The target is a DUF4844 domain-containing protein from Flavobacteriaceae.

Target sequence: MKKCDLFFTEKINQIALDFKEVALSNNPTDKKYQEKIAVGLARFSEIYLETDSEDLDRICSYIEEIMDIVALESSDGQLSSFRYGFEPK

Starting minibinder: SSEDEAIRAYREALSELLDLARASRQATSPEGQRIAQLDRLVVVQTLIQRLKRIRDDDDDDDDEVIDAILSRMERRSERIKKKIAELREEIARR

Predicted complex (target, then binder):
């Protein structure tokens, strides 16, 4: 396992734990999940320019998976911005 | 109430699915990913069976909340089965 894979796994795991916290709360809302996405994606900012497109796709796919689990339909554009480094076209 | 029980069961299943998703981040091979999806399928199908029992035990024949959760879980079950099939094909190409 490469060192980058361990780093990605740790950061993704933190997002999943944050989603679990929201799902178990008294008032889980889309906005609360989207805030956890924002915090989680910010953790990759230090290495963003060093991350190739395959790894960015993998990170986004994992986040899309946990979104699907909790029935969150939209990341409020955050995944598109992260994946492409730009606003959605 | 039956709706309260169904909502609690649903939230517990979501928590378990999130735990499984976190654990599967270490499964990098198609074989490991397939096992992870099978684990998720068990959780989803267990919830579906429990919700059907809750609905059947309830005298209220028209329970929109339980039906909505069931519909969502049945769709998720089908997506997981599709992903498992894709992984089986990937493994077979080796």
């Amino acid at each position: 396992m490469k060192k980058c894979d361990l780093f990605f796994t740790e950061k993704i795991n933190q997002i999943a734990l944050d989603f679990k916290e929201v799902a178990l709360s008294n008032n889980p809302t889309d906005k609360k999940y989207q805030e956890k996405i924002a915090v989680g994606l910010a953790r990759f900012s230090e290495i963003y320019l060093e991350t190739d497109s395959e790894d960015l796709d993998r990170i986004c796919s994992y986040i899309e998976e946990i979104m699907d689990i909790v029935a969150l339909e939209s990341s409020d554009g955050q995944l598109s911005s992260f994946r492409y480094g730009f606003e959605p076209k | 109430s039956s709706e309260d029980e169904a909502i609690r069961a649903y939230r517990e299943a979501l928590s378990e699915l999130l735990d499984l998703a976190r654990a599967s981040r270490q499964a990098t091979s198609p074989e490991g990913q397939r096992i992870a999806q099978l684990d998720r399928l068990v959780v989803v199908q267990t919830l579906i069976q429990r919700l059907k029992r809750i609905r059947d035990d309830d005298d209220d024949d028209d329970d929109e909340v339980i039906d909505a959760i069931l519909s969502r879980m049945e769709r998720r079950s089908e997506r997981i089965k599709k992903k498992i099939a894709e992984l089986r094909e990937e493994i077979a190409r080796r």

All structures and outcomes here come from computation, and none was measured by experiment.

Q: The first trial changes Arg22 in the binder's first helix and Arg40 in its second. Neither has known contacts, since the starting design cannot be placed reliably on the target. What happens to predicted binding with Arg22Phe and Arg40Tyr?

A: Nothing really; it is roughly unchanged. The two aromatic rings leave the placement uncertain, and we keep the starting design.

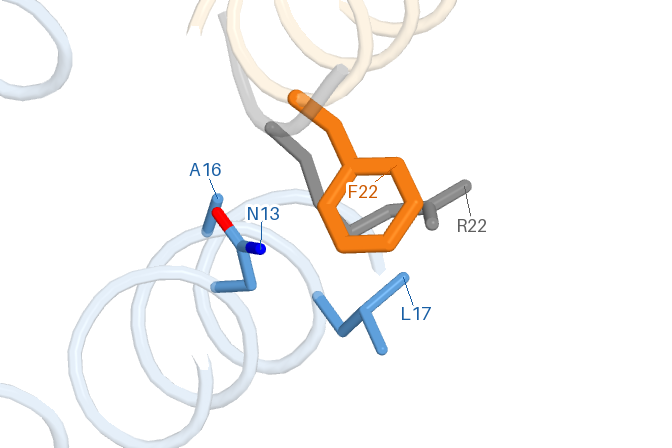
Arg22Phe near target Asn13, Ala16 and Leu17, with the old side chain gray, the new one orange and target residues blue. Only one of the repeated predictions is pictured each time, with dashes for its possible hydrogen bonds; only those that persist from model to model count as bonds in the text.

Q: Binder Leu18, also in the first helix, has no known contacts either. Is predicted binding enhanced by Leu18Asp with Arg22Met?

A: No, diminished. The binder still finds no convincing position, so there are no contacts to explain why.

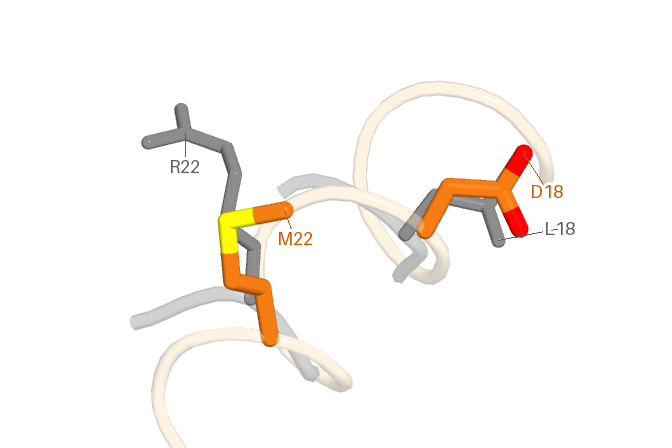
Leu18Asp and Arg22Met, with the old binder superimposed on the new pose.

Q: Can you tell me whether Leu18Glu alone improves or worsens modelled binding?

A: It worsens it, and the placement stays unresolved. Both trials with an acid here lose ground, suggesting that the position prefers a hydrophobic side chain.

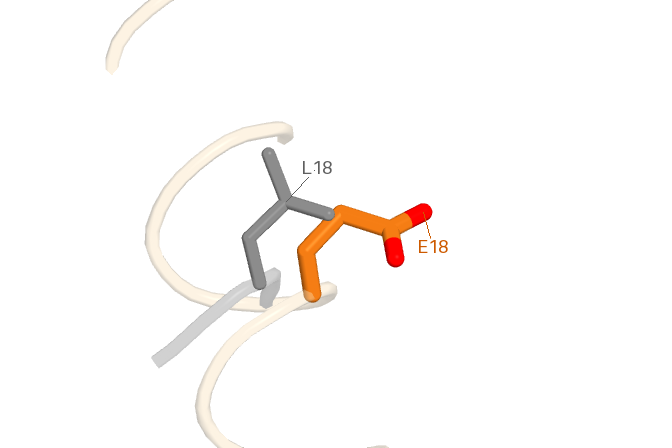
Leu18Glu, with the old binder superimposed on the new pose.

Q: We return to binder Arg22. True or false: the Arg22Ile variant is predicted to bind less tightly than the starting design.

A: False; it is predicted to bind far more tightly and becomes the best design so far. The binder now has a definite seat, with Ile22 against target Asn13, Ala16 and Leu17. A compact hydrophobic group probably suits this largely nonpolar stretch of helix better than a long, charged one.

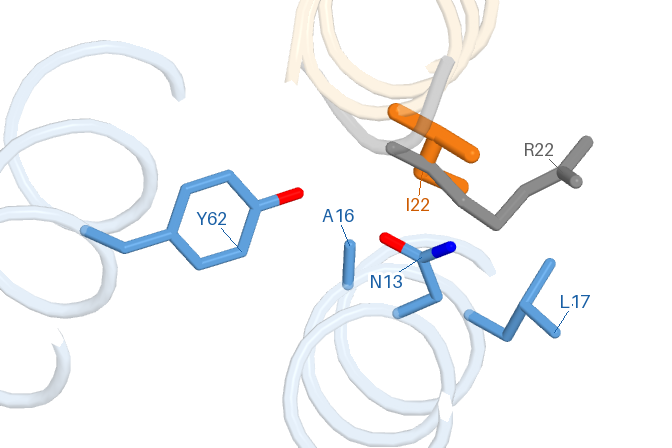
Arg22Ile with target Asn13, Ala16, Leu17 and Tyr62.

Q: One turn along, binder Arg25 rests on target Ile12 and Tyr62, near the like charge of target Arg58. Tighter or looser binding after Arg25Phe?

A: Looser, by prediction. The ring meets target Thr9, Ile12, Arg58 and Tyr62, while binder Ser15 loses target Leu24. Removing a charge repulsion sounds helpful, and the local contacts do not explain the decline.

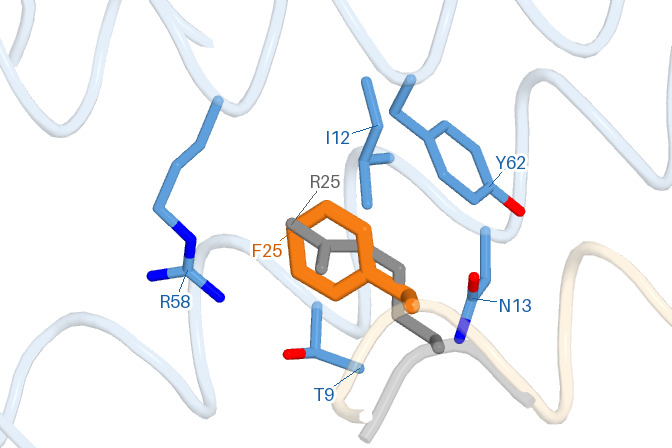
Arg25Phe with target Thr9, Ile12, Arg58 and Tyr62.

Q: Binder Arg40 forms a salt bridge with target Glu65, while Ser77, in the binder's third helix, has no lasting contact. Do Arg40Met and Ser77Arg damage the interface?

A: Yes, predicted binding suffers. Met40 only grazes target Glu65, Arg77 finds no partner, and binder Arg25 leaves target Ile12. Losing a salt bridge with little in return may be the cost, though neither swap is tested alone.

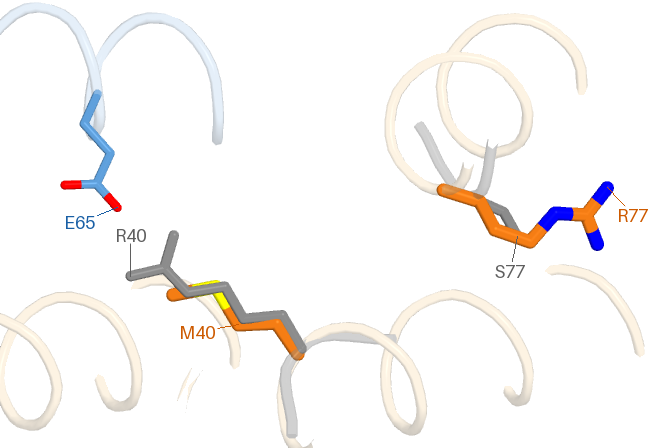
Arg40Met and Ser77Arg with target Glu65.

Q: Binder Ala21 just brushes target Tyr62, Glu65, Ile66 and Ile69. Binder Arg76 hydrogen-bonds to the backbone of target Asp68 and Ile69, pairing with the former's charge and leaning on the latter. What happens with Ala21Leu and Arg76Leu?

A: Predicted binding improves, and both swaps stay. Leu21 nestles against target Glu65, Ile66 and Ile69, and Leu76 against Asp68. Target Lys20 gains packing from binder Ser15 and loses it from binder Asp19, while binder Arg25 leaves target Ile12. Leucine plausibly fills space that alanine leaves empty, but the credit belongs to the pair.

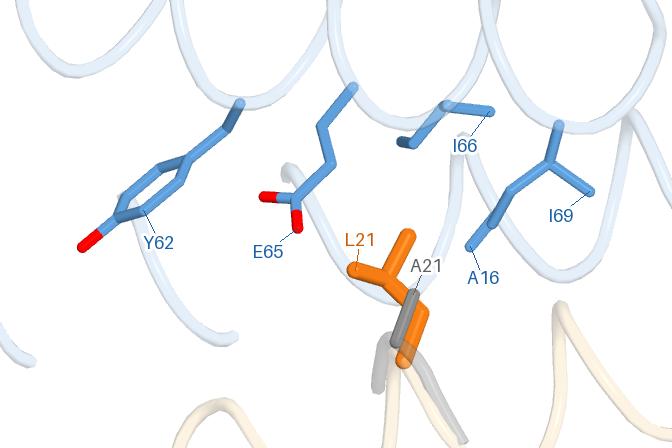
Ala21Leu with target Tyr62, Glu65, Ile66 and Ile69.

Q: In the binder's first helix, Leu14 sits on target Ala23 and Ile69, and Arg25 now touches target Tyr62 and forms a salt bridge with Glu65. Is predicted binding enhanced by Leu14Asn with Arg25Phe?

A: No, greatly diminished, and the binder can no longer be placed reliably. Giving up a hydrophobic contact and a salt bridge together may be too much.

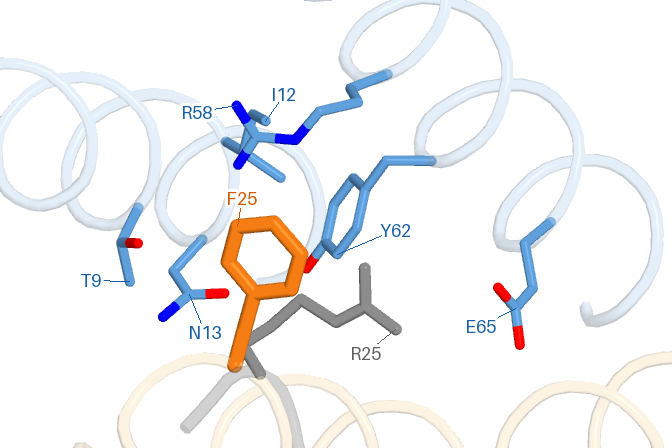
Arg25Phe with target Thr9, Ile12, Tyr62 and Glu65.

Q: Binder Ser15 lies against target Lys20. Does Ser15Gln improve or worsen computed binding?

A: It worsens it sharply. Glutamine still touches Lys20, while binder Arg25 gains target Thr9 and loses its salt bridge to Glu65. Perhaps the longer side chain nudges the whole helix out of position.

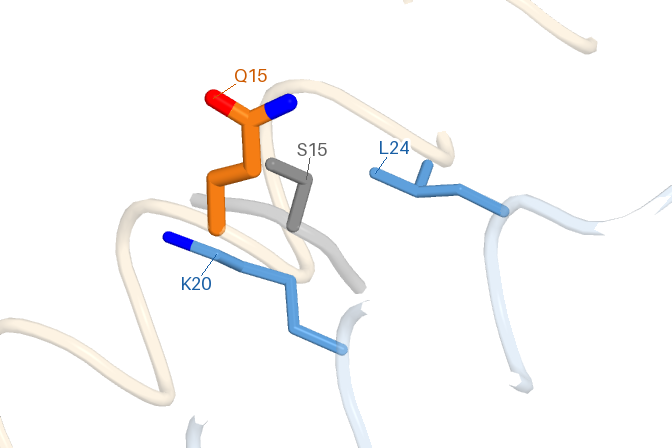
Ser15Gln with target Lys20 and Leu24.

Q: Gln26, in the binder's first helix, makes no consistent contact. True or false: Gln26Glu is predicted to bind less tightly than the best design so far.

A: False; predicted binding is roughly equal, and the swap is dropped. The glutamate only skims target Thr9, probably too peripheral a contact to matter.

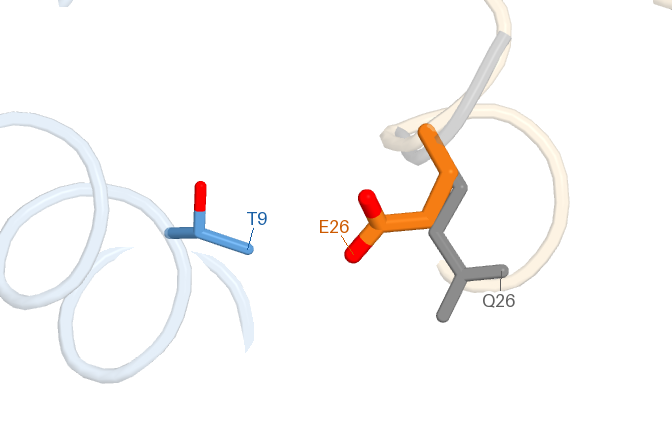
Gln26Glu with target Thr9.

Q: Binder Leu14 contacts target Ala23 and Ile69, whereas binder Thr28, in a loop, and Arg88, in the third helix, have no regular partners. Tighter or looser after Leu14Thr, Thr28Asp and Arg88Glu?

A: Looser, in the model. Thr14 scarcely reaches target Ala23, Ile69 and Val70, and neither new acid engages the target. Thinner packing at position 14 is the likeliest cause, though the added negative charge could contribute.

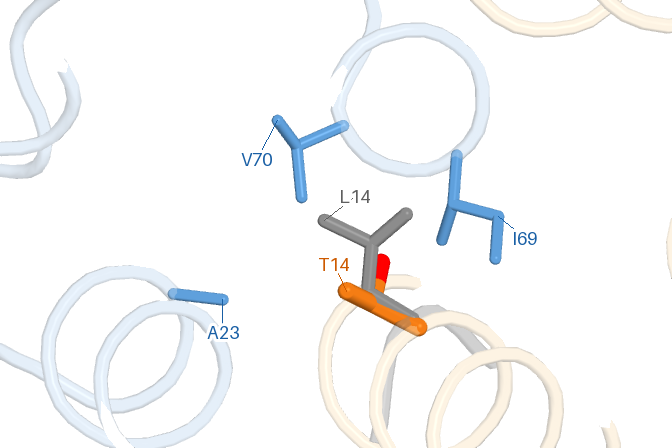
Leu14Thr with target Ala23, Ile69 and Val70.

Q: Binder Arg40 pairs with target Glu65. In the binder's third helix, Ala68 has no stable contact, and Arg79 packs against target Asp68 in a salt bridge. What happens if we go with Arg40Met, Ala68Gly and Arg79Lys?

A: Predicted binding improves, and all three carry forward. Met40 reaches target Ile69, Lys79 preserves both interactions with target Asp68, and Gly68 stays unengaged. Binder Leu76 also gains target Ile69, and binder Arg25 gains target Thr9. Better burial of Ile69 may help, but Arg40Met also belongs to an earlier losing pair, so its value may depend on its neighbours.

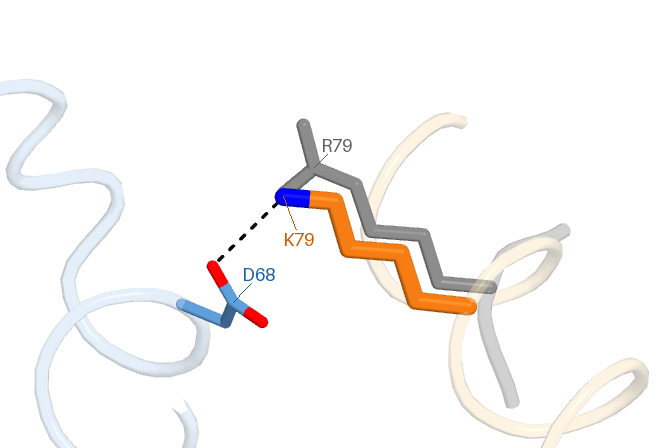
Arg79Lys with target Asp68.

Q: Binder Gln45, in the second helix, has no lasting contact, and Arg72, in the third, touches target Ala71. Would Gln45Asn with Arg72His damage the interface?

A: Yes, binding is expected to suffer. Asn45 stays unengaged, while His72 hydrogen-bonds to the backbone of target Asp68 and Ile69 and meets Val70 and Ala71. However, binder Leu21 and Met40 both lose target Ile69, and binder Arg25 loses target Thr9. The new hydrogen bonds apparently fail to repay that packing.

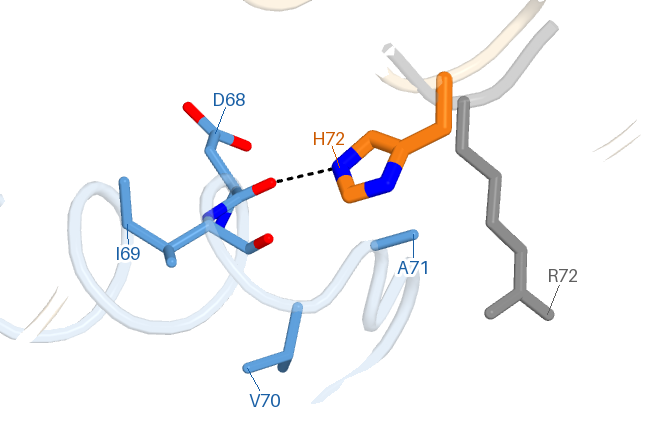
Arg72His with target Asp68, Ile69, Val70 and Ala71.

Q: Binder Leu14 still rests on target Ala23 and Ile69. Is predicted binding enhanced by Leu14Asn on its own?

A: No, diminished. Asparagine touches target Val70 instead, and binder Arg11 gains a hydrogen bond to the backbone of target Asn26. This trial isolates position 14 and suggests that a small polar group cannot replace leucine against two nonpolar partners.

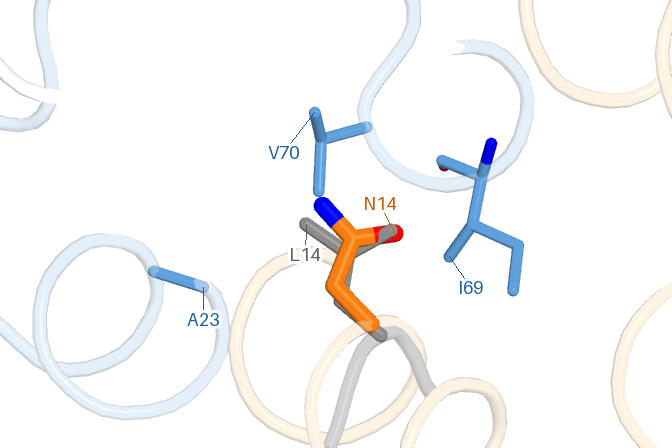
Leu14Asn with target Ala23, Ile69 and Val70.

Q: Binder Ser15 now touches target Lys20 and Leu24. Binder Arg25 lies on target Thr9 and Tyr62, hydrogen-bonds to the Tyr62 backbone and pairs with Glu65. Do Ser15Ala and Arg25Phe improve or worsen predicted binding?

A: Neither; the pair looks neutral and is not kept. Ala15 retains both partners, Phe25 meets target Ile12, Tyr62, Glu65 and Ile66, and binder Met40 loses target Ile69. The ring's packing may offset the lost polar bonds in this setting, or alanine may compensate.

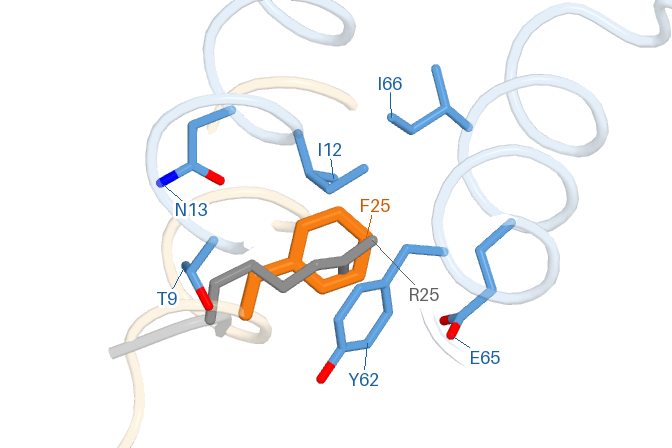
Arg25Phe with target Ile12, Tyr62, Glu65 and Ile66.

Q: Binder Arg11, in the first helix, lightly brushes target Ala23, Leu24, Ser25, Asn26 and Pro28. Binder Ile22 sits on target Asn13, Ala16 and Leu17. True or false: Arg11Phe with Ile22Thr is predicted to bind less tightly than the best design so far.

A: True, far less tightly, and the model loses any dependable placement. Threonine is branched like isoleucine but smaller and polar, so it probably weakens that anchor, although Arg11Phe may share the blame.

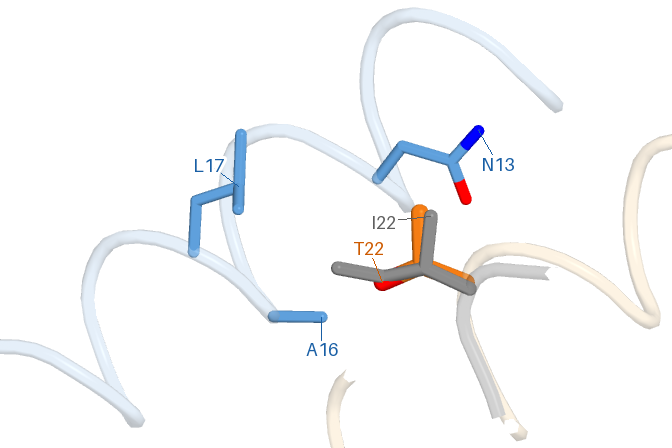
Ile22Thr with target Asn13, Ala16 and Leu17.

Q: Binder Ile7 and Thr46, in the first and second helices, lack persistent contacts, while Ser15 meets target Lys20 and Leu24. Would Ile7Gln, Ser15Ala and Thr46Glu damage the interface?

A: No, predicted binding holds about level, and the swaps are not adopted. Ala15 keeps the same partners, Gln7 and Glu46 find none, and binder Arg11 gains packing with target Leu24. Alanine seems small enough to stand in for serine.

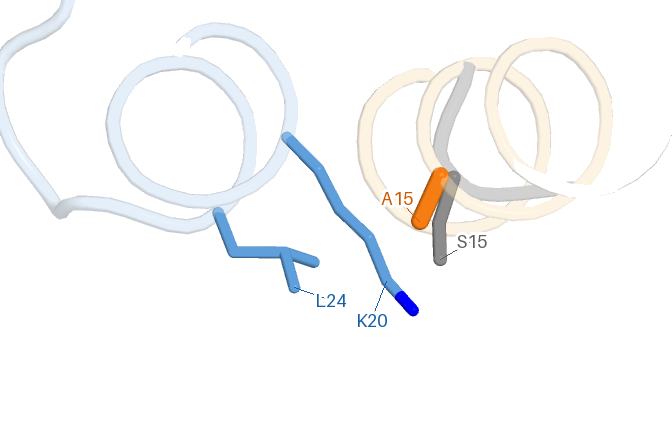
Ser15Ala with target Lys20 and Leu24.

The best design overall carries Ala21Leu, Arg22Ile, Arg40Met, Ala68Gly, Arg76Leu and Arg79Lys. Its interface is confidently modelled, and its predicted binding is far better than the start's.

Final sequence: SSEDEAIRAYREALSELLDLLIASRQATSPEGQRIAQLDMLVVVQTLIQRLKRIRDDDDDDDDEVIDGILSRMERLSEKIKKKIAELREEIARR

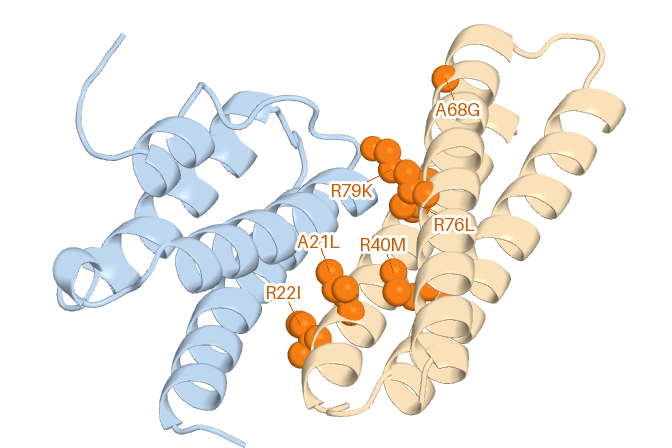
The final complex, with the target pale blue, the binder pale orange and side chains that differ from the start as orange spheres.

The predictions favor a hydrophobic face on the binder's first helix. Isoleucine at 22, against target Asn13, Ala16 and Leu17, has the clearest support. Leucines at binder positions 14, 17, 18 and 21 gather around target Ile69, joined by binder Met40 and Leu76. Position 15, facing target Lys20 and Leu24, appears to need something small, such as serine or alanine.

Around this core, the favored design matches charges: binder Asp19 with target Lys20, and binder Arg25, Arg75 and Lys79 with target Glu65, Glu73 and Asp68, respectively.

The predictions argue against acids at binder position 18, small polar residues at 14 and probably 22, glutamine at 15, and hydrogen bonds gained at the expense of packing around target Ile69. Phenylalanine at 25 brings no predicted gain over arginine in any combination tried.